A surface that mixes nonpolar side chains with polar and charged ones poses a chemical problem: a binder must cover the greasy parts without depriving the polar groups of hydrogen-bond partners. The site considered here is such a surface, on an anti-sigma factor antagonist from an unclassified member of the Spirochaetota. All structures and shifts in binding are computed, not measured.

Target sequence: MEKMDNLDIVQEKKDGIHIVRLDGVLDSSTCMNFGVVFNAIAEKSELLLILDLKKLKYINSVGIGTIVSNIRKIQNADGKACFYQVSDEVKHVFDLTGLSNIFFFFDDEASAVNFLSQS

Starting design, a helical minibinder of 76 residues: SLEEIRRKQVEKVERAASKLKSEERAARLKRIAENMLDAYLEELEKEGASLEEIEKEVAEFIEDFLVIFKAKLRRQ

Predicted structure:
Amino acid sequence: MEKMDNLDIVQEKKDGIHIVRLDGVLDSSTCMNFGVVFNAIAEKSELLLILDLKKLKYINSVGIGTIVSNIRKIQNADGKACFYQVSDEVKHVFDLTGLSNIFFFFDDEASAVNFLSQS
Amino acid sequence: SLEEIRRKQVEKVERAASKLKSEERAARLKRIAENMLDAYLEELEKEGASLEEIEKEVAEFIEDFLVIFKAKLRRQ
């Protein structure tokens, strides 16, 4: 039986880009905290977002659904978002659902920044 | 029932897929949506969510997913 862990969320803004770093577990017990952070960010205009998943240890289908809902909020605000440094384990969850084909993943910051600069 | 909830969302996905001109993209849309729907239903049921809660949650998920998928198509 897996223990439910907390989710630590660190936000920073760099050169007009919001970087949200997740550390821990994204599931039913932590998804509300994630939603609060994203909702506050999504209310701003001209939103460019990097979701840093380097320290994300676990995600389940509710966590994935939460990400989908929040990416929709970013897009509704005419923003762009991408993912950064997803682990093999977390990437596998995205792969099983097929969402790897509709989201953008990068292994280095420069590539993520370049993607967000395009439009 | 869970079966009825699933069927309603699958029908919504199939309607969205039928509007796509690419058979490959239509198949991809259906596969992704149905895989996520099944995973989401399973997790919510395991958490003990009521049928009413499950219906609301999966309907919102499917709508959000279809919006994101369509937005990706428009940018390509």

Every change is made in the binder, and each variant is compared with the baseline, the best design up to that point. The starting design is the first baseline and cannot be placed reliably on the target.

Binding is evaluated for E43F, which is predicted to hurt it. The change replaces an acid in helix 2 with an aromatic ring. Neither design docks convincingly, so contacts cannot explain the decline, and the starting design is retained.

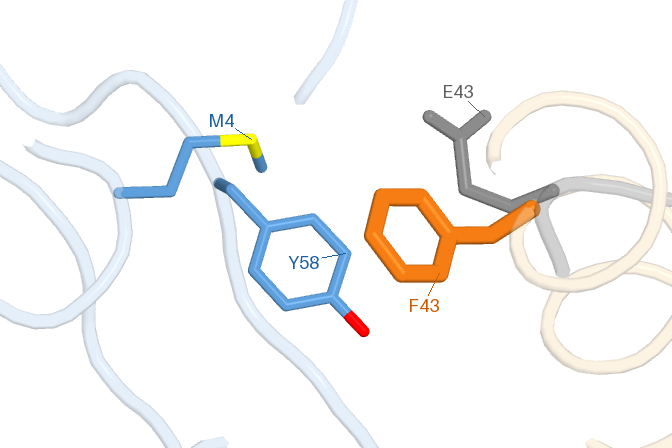
E43F near target M4 and Y58, with the old binder laid onto the new pose; in the close-ups, old side chains are gray, new ones orange and target residues blue. Each close-up shows one of several predicted models, with close polar atoms joined by dashes; the discussion ignores those that don't recur across predictions.

Applied to the baseline, I32E+R75Q favors binding in the model. A defined pose emerges, in which E32 on helix 2 grazes target N101 and I102, while the binder's Q75 on helix 3 brushes target Q75, K80 and F104. Removing a positive charge near K80 may help, as may a polar group near N101, but the effects cannot be separated. Both changes are carried forward.

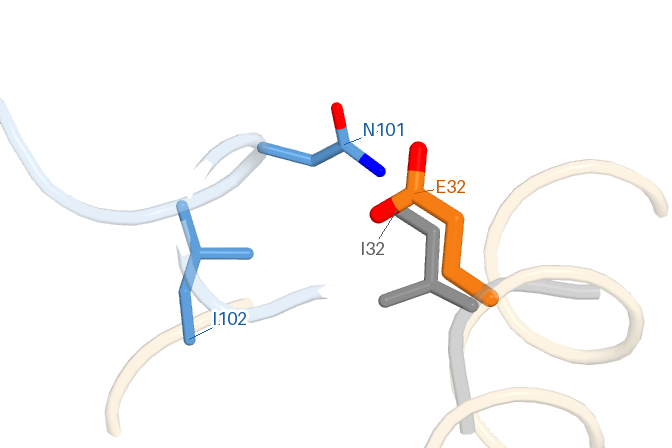
I32E beside target N101 and I102, with the old binder laid onto the new pose.

E32T+F61Y lowers the predicted affinity. In the baseline, E32 lies at the edge of the interface and F61, on helix 3, rests against target V68. The variant has no dependable pose. A tyrosine hydroxyl could be costly to bury against valine, although the shorter, uncharged residue at 32 may equally be responsible. Neither change is kept.

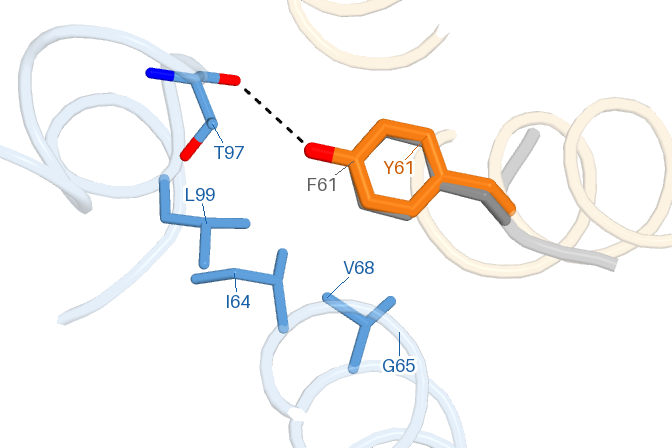
F61Y with target I64, G65, V68, T97 and L99.

In a word, the prediction for M36L+Q75R is worse. M36, on helix 2, lies against target T97, G98 and L99, and branched leucine may follow that surface less easily than flexible methionine. The second change restores the original positive charge at a position that skims target K80 and F104. The pose becomes uncertain, with neither change singled out, and the baseline stands.

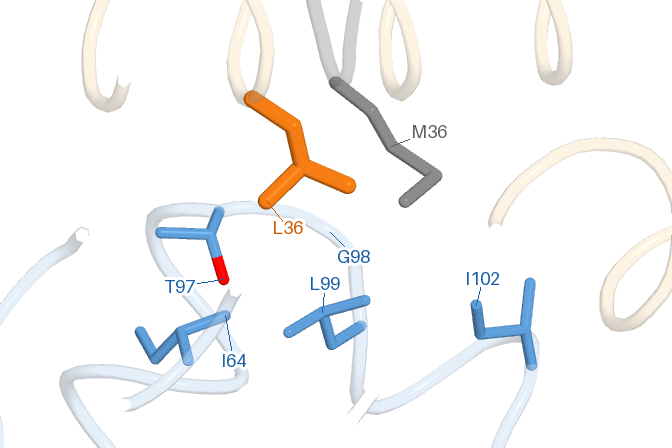
M36L with target I64, T97, G98, L99 and I102.

Evaluation of Y40W+L44V indicates a loss of predicted binding. Both original helix 2 residues press on target S61, and Y40 also hydrogen-bonds to its backbone. Tryptophan lacks the tyrosine hydroxyl and valine has less reach than leucine, so either could disturb this patch. The variant cannot be positioned with confidence and is dropped.

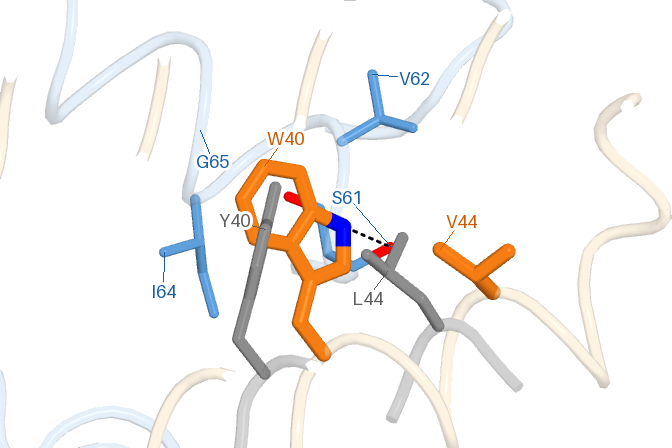
Y40W+L44V with target S61, V62, I64 and G65.

On the same baseline, E43Q+V67G is predicted to favor binding. Q43 keeps the glutamate's glancing contact with target S61 and adds one with L96. On helix 3, V67 lies against target R72, whereas glycine only grazes it. The binder also gives up the contact of I68 with target I71 and the hydrogen bond from K72 to the N101 backbone. These mostly reduced contacts do not account for the gain. The pair enters the baseline.

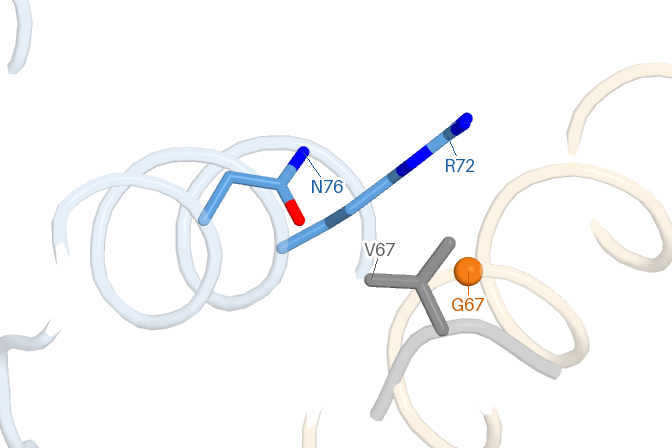
V67G near target R72 and N76.

R28Q leaves the computed affinity about the same. Neither arginine nor glutamine at this helix 2 position makes a persistent contact with the target, which is consistent with the charge mattering little in this pose. R28 is retained.

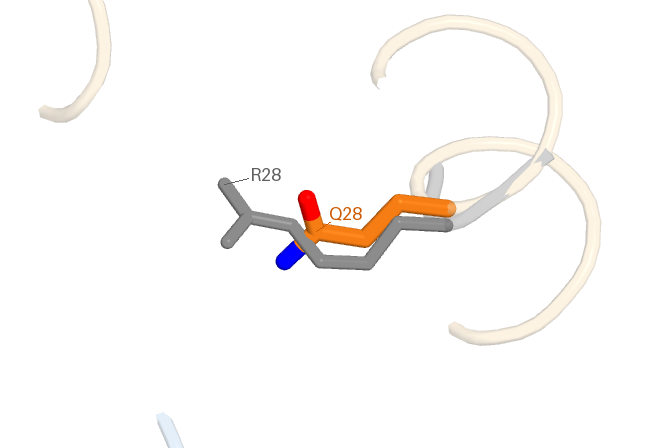
R28Q, with no target residue close enough to be drawn.

The model's verdict on I68V is far worse. The binder's I68, on helix 3, sits against target R72 and Q75, and with valine no reliable pose is found. Since the change removes just one methylene group, the result suggests that this arrangement depends closely on the reach of isoleucine. The baseline is unchanged.

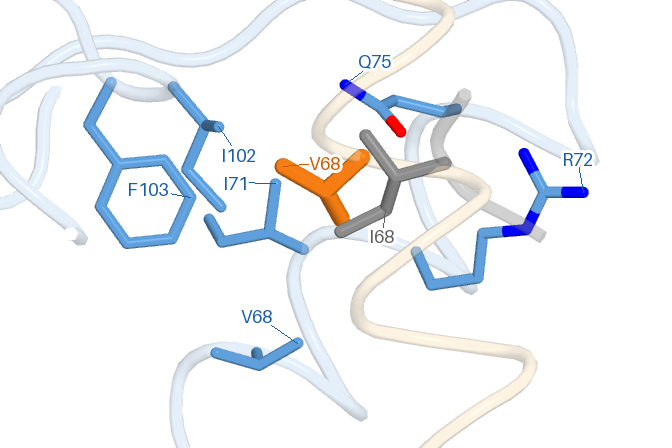
I68V with target V68, I71, R72, Q75, I102 and F103.

Binding is next evaluated for E47R+F65H, which is predicted to hurt it severely. E47, on helix 2, contacts target N60 and S61 and hydrogen-bonds to both the side chain and the backbone of S61. F65, on helix 3, covers target I102. The variant reverses the charge of the first and makes the second smaller and more polar. Either could explain why it no longer docks convincingly, and both are discarded.

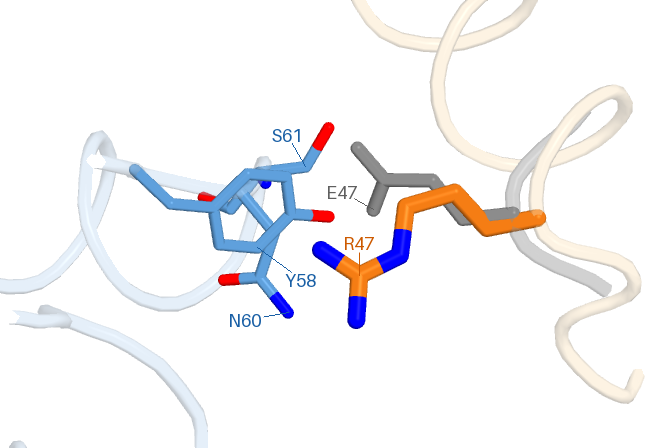
E47R near target Y58, N60 and S61, with the variant laid onto the earlier design's pose.

Applied to the baseline, E32V disfavors binding in the model. E32 has no lasting target contact in this baseline, whereas V32 settles against target G98 and the pose shifts. Binder M36, F61 and I68 gain contacts with target I64, G65 and I71, respectively. However, Y40 loses its hydrogen bond to the S61 backbone, L44 leaves S61 and E47 leaves N60. The new packing apparently does not repay those losses, and E32 stays.

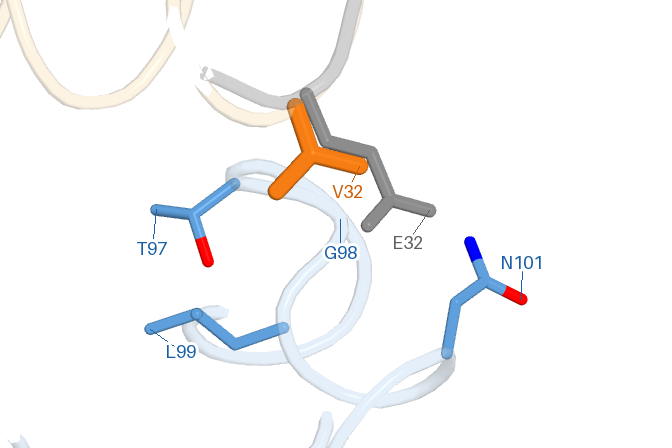
E32V with target T97, G98, L99 and N101, with the old binder laid onto the new pose.

E32V+I68V keeps the predicted affinity roughly unchanged, although each change alone is unfavorable. The pose shifts again, with V32 against target G98 and the binder's V68 keeping target R72 while exchanging Q75 for I102 and F103. Binder R28 reaches target N101, M36 reaches I64, and the A39 backbone hydrogen-bonds to S61. The same Y40, L44 and E47 contacts are lost as with E32V alone. The shift may bring the shorter residue at 68 within reach of a nonpolar patch, which would explain why the effects do not add. The baseline is retained.

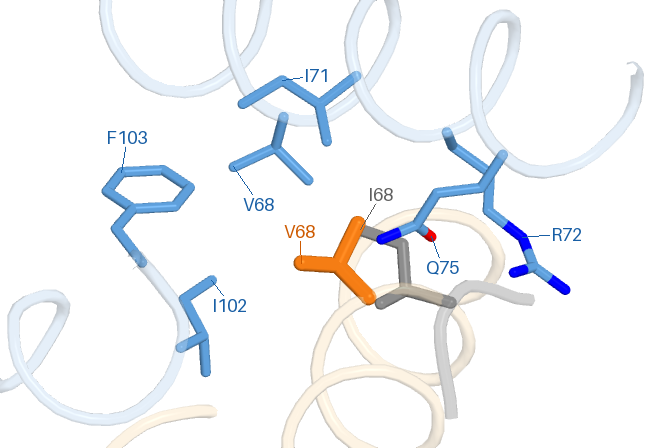
I68V, in the E32V+I68V variant, with target V68, I71, R72, Q75, I102 and F103.

Summed up briefly, E32W+Y40S is predicted to be much worse. A bulky ring replaces a glutamate that has no stable target partner, while serine removes the ring and long reach with which Y40 covers target S61 and bonds to its backbone. No trustworthy pose remains. Crowding at 32 and a gap at 40 are both plausible causes, and the pair is dropped.

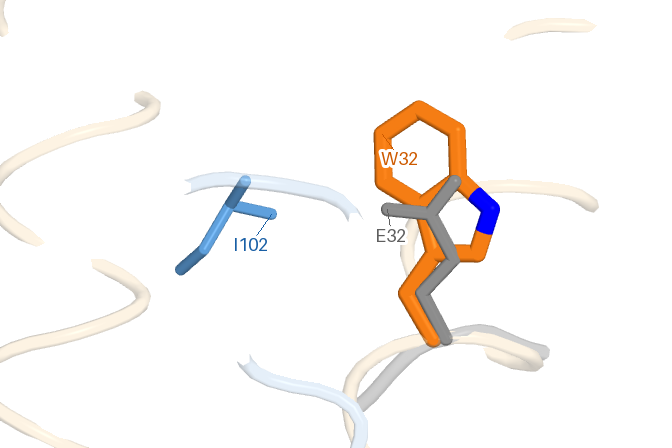
E32W near target I102, with the variant laid onto the earlier design's pose.

When Q43T is evaluated, the model finds that it hurts binding. Glutamine touches target S61 and L96 only lightly. Threonine instead packs against V62, but binder E47, one helical turn away, loses its packing on S61. A short, branched residue may thus gain a local contact at a neighbor's expense. Q43 is kept.

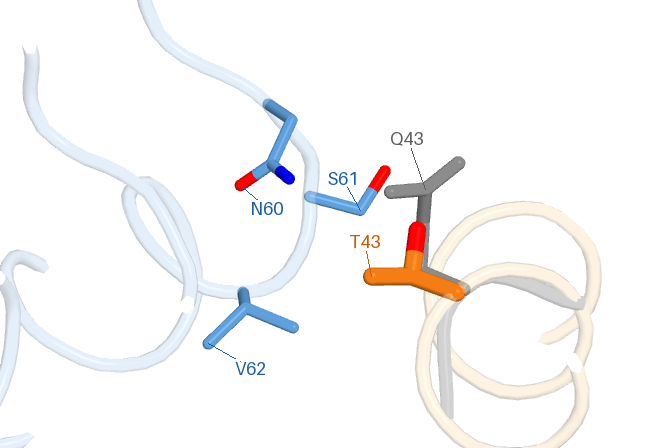
Q43T with target N60, S61 and V62, with the old binder laid onto the new pose.

Introduced into the baseline, L44F+E63K is expected to disfavor binding. F44 extends the leucine's contact from target S61 to V62. On helix 3, E63 forms a salt bridge with target R72, and lysine puts a like charge beside that arginine. Binder I68 regains target I71 and K72 regains its bond to the N101 backbone, while E47 loses N60. The charge reversal is a likely cost, though it is not tested alone. Neither change is kept.

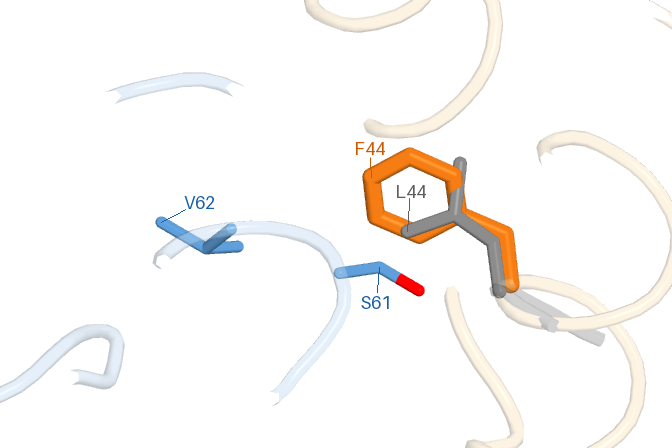
L44F with target S61 and V62.

A39M raises the predicted affinity substantially. Alanine at this helix 2 position only skims target L96 and T97, whereas methionine packs against T97 and its backbone hydrogen-bonds to S61. The pose shifts, bringing binder R28 onto target N101 and letting E32 contact G98 and hydrogen-bond to N101. In exchange, M36 leaves target L99, Y40 loses its bond to the S61 backbone and L44 leaves S61. The longer, flexible side chain probably fills space that alanine leaves open and reseats the helix. A39M is carried forward.

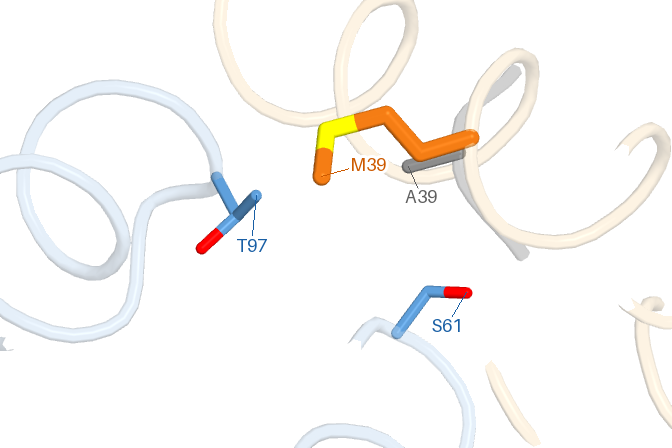
A39M with target S61 and T97, with the old binder laid onto the new pose.

For E32V+K72R, the computed verdict is far worse. E32 now hydrogen-bonds to target N101, which valine cannot do, and V32 lies on G98 and L99 instead. On helix 3, K72 bonds to the backbones of target N101 and F103 and lies against I102 and F104. Arginine keeps only the N101 bond and the F104 contact. Elsewhere, binder M36 trades target S61 for L99, M39 packs on S61 and D64 bonds to S69, but R28 leaves N101 and N35 loses its bond to the L96 backbone. The lost hydrogen bonds plausibly outweigh the gains, with neither change isolated as the cause. The baseline stands.

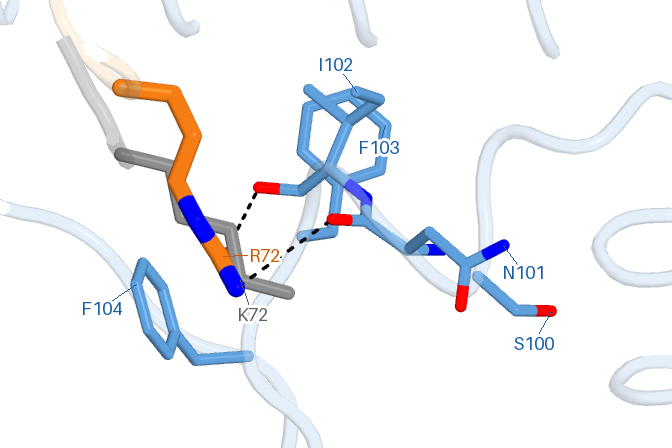
K72R with target S100, N101, I102, F103 and F104.

Binding is evaluated for I68V on the baseline containing M39, and the change is predicted to hurt it greatly. The binder's I68 now nestles among target V68, I71, R72, I102 and F103, and the valine variant cannot be placed reliably. Isoleucine appears to fill this largely nonpolar pocket better, so the tolerance seen alongside V32 on the earlier baseline seems specific to that context. I68 stays.

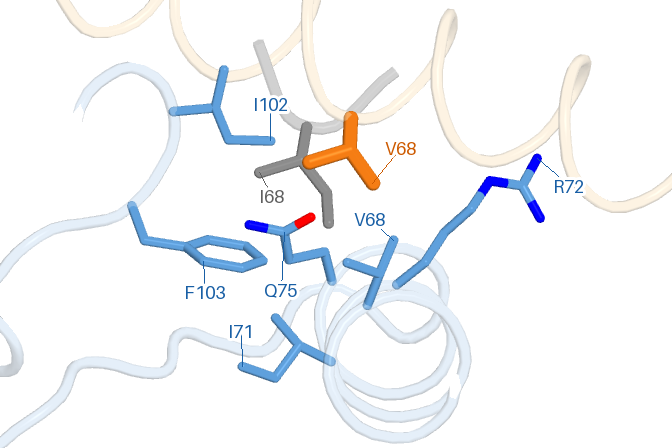
I68V in the M39 background, with target V68, I71, R72, Q75, I102 and F103.

Applied to the baseline, E47D+I68V strongly disfavors binding in the model. E47 now hydrogen-bonds to target S28, and aspartate keeps the charge with less reach. Valine again shortens the side chain in the pocket by target I71 and I102, and the pose is unresolved. Because I68V alone produces a large decline, little can be concluded about D47. Neither change is kept.

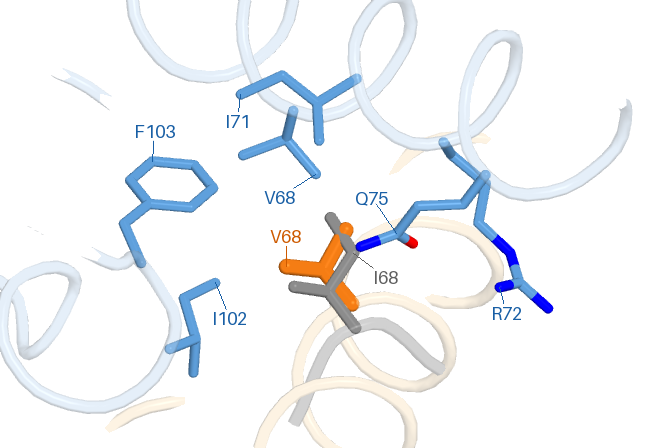
I68V, in the E47D+I68V variant, with target V68, I71, R72, Q75, I102 and F103.

The best design overall carries I32E+A39M+E43Q+V67G+R75Q. It is predicted to bind far better than the starting design, and its interface is modelled with confidence.

Final design: SLEEIRRKQVEKVERAASKLKSEERAARLKREAENMLDMYLEQLEKEGASLEEIEKEVAEFIEDFLGIFKAKLRQQ

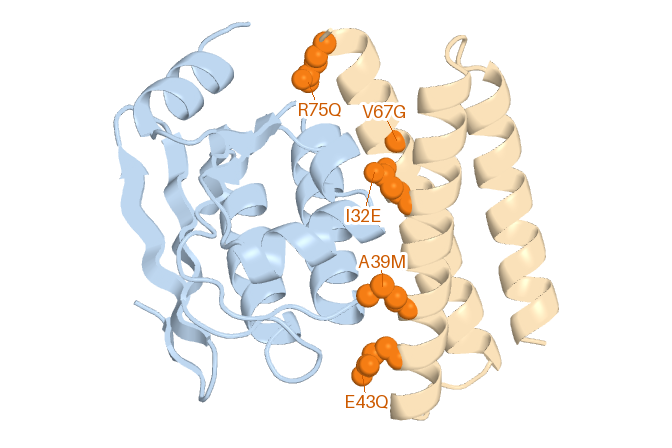
The whole final complex, with the target in pale blue, the binder in pale orange and the side chains that differ from the start as orange spheres.

The predictions favor a binder that presents a nonpolar center on two helices, bordered by hydrogen bonds. On helix 2, the clearest preference is for a long, flexible side chain at 39, where methionine meets target T97. Beside it, M36 covers target S61, I64 and T97, and Y40 covers S61 and V62. On helix 3, position 68 favors isoleucine in the pocket formed by target V68, I71, R72, I102 and F103. The rings of F61, F65 and F69 extend this face, the first over target G65 and V68 and the other two over I102. Support for the residues at 36, 40, 61 and 65 rests on contacts and paired changes, and for F69 on contacts alone.

At the border, the predictions favor polar side chains long enough to reach their partners: binder E32 to target N101, E47 to S28, and K72 to the backbones of N101 and F103. Binder N35 bonds to the target L96 backbone, Q43 and Q75 rest on V62 and F104, and D64 and the G67 backbone meet R72. The changes to avoid are valine alone at 32 or 68, threonine at 43 and, less certainly, a positive charge facing target R72 or added polarity on the aromatic face. Since small changes can move the whole binder, each preference is best trusted in the pose where it is computed.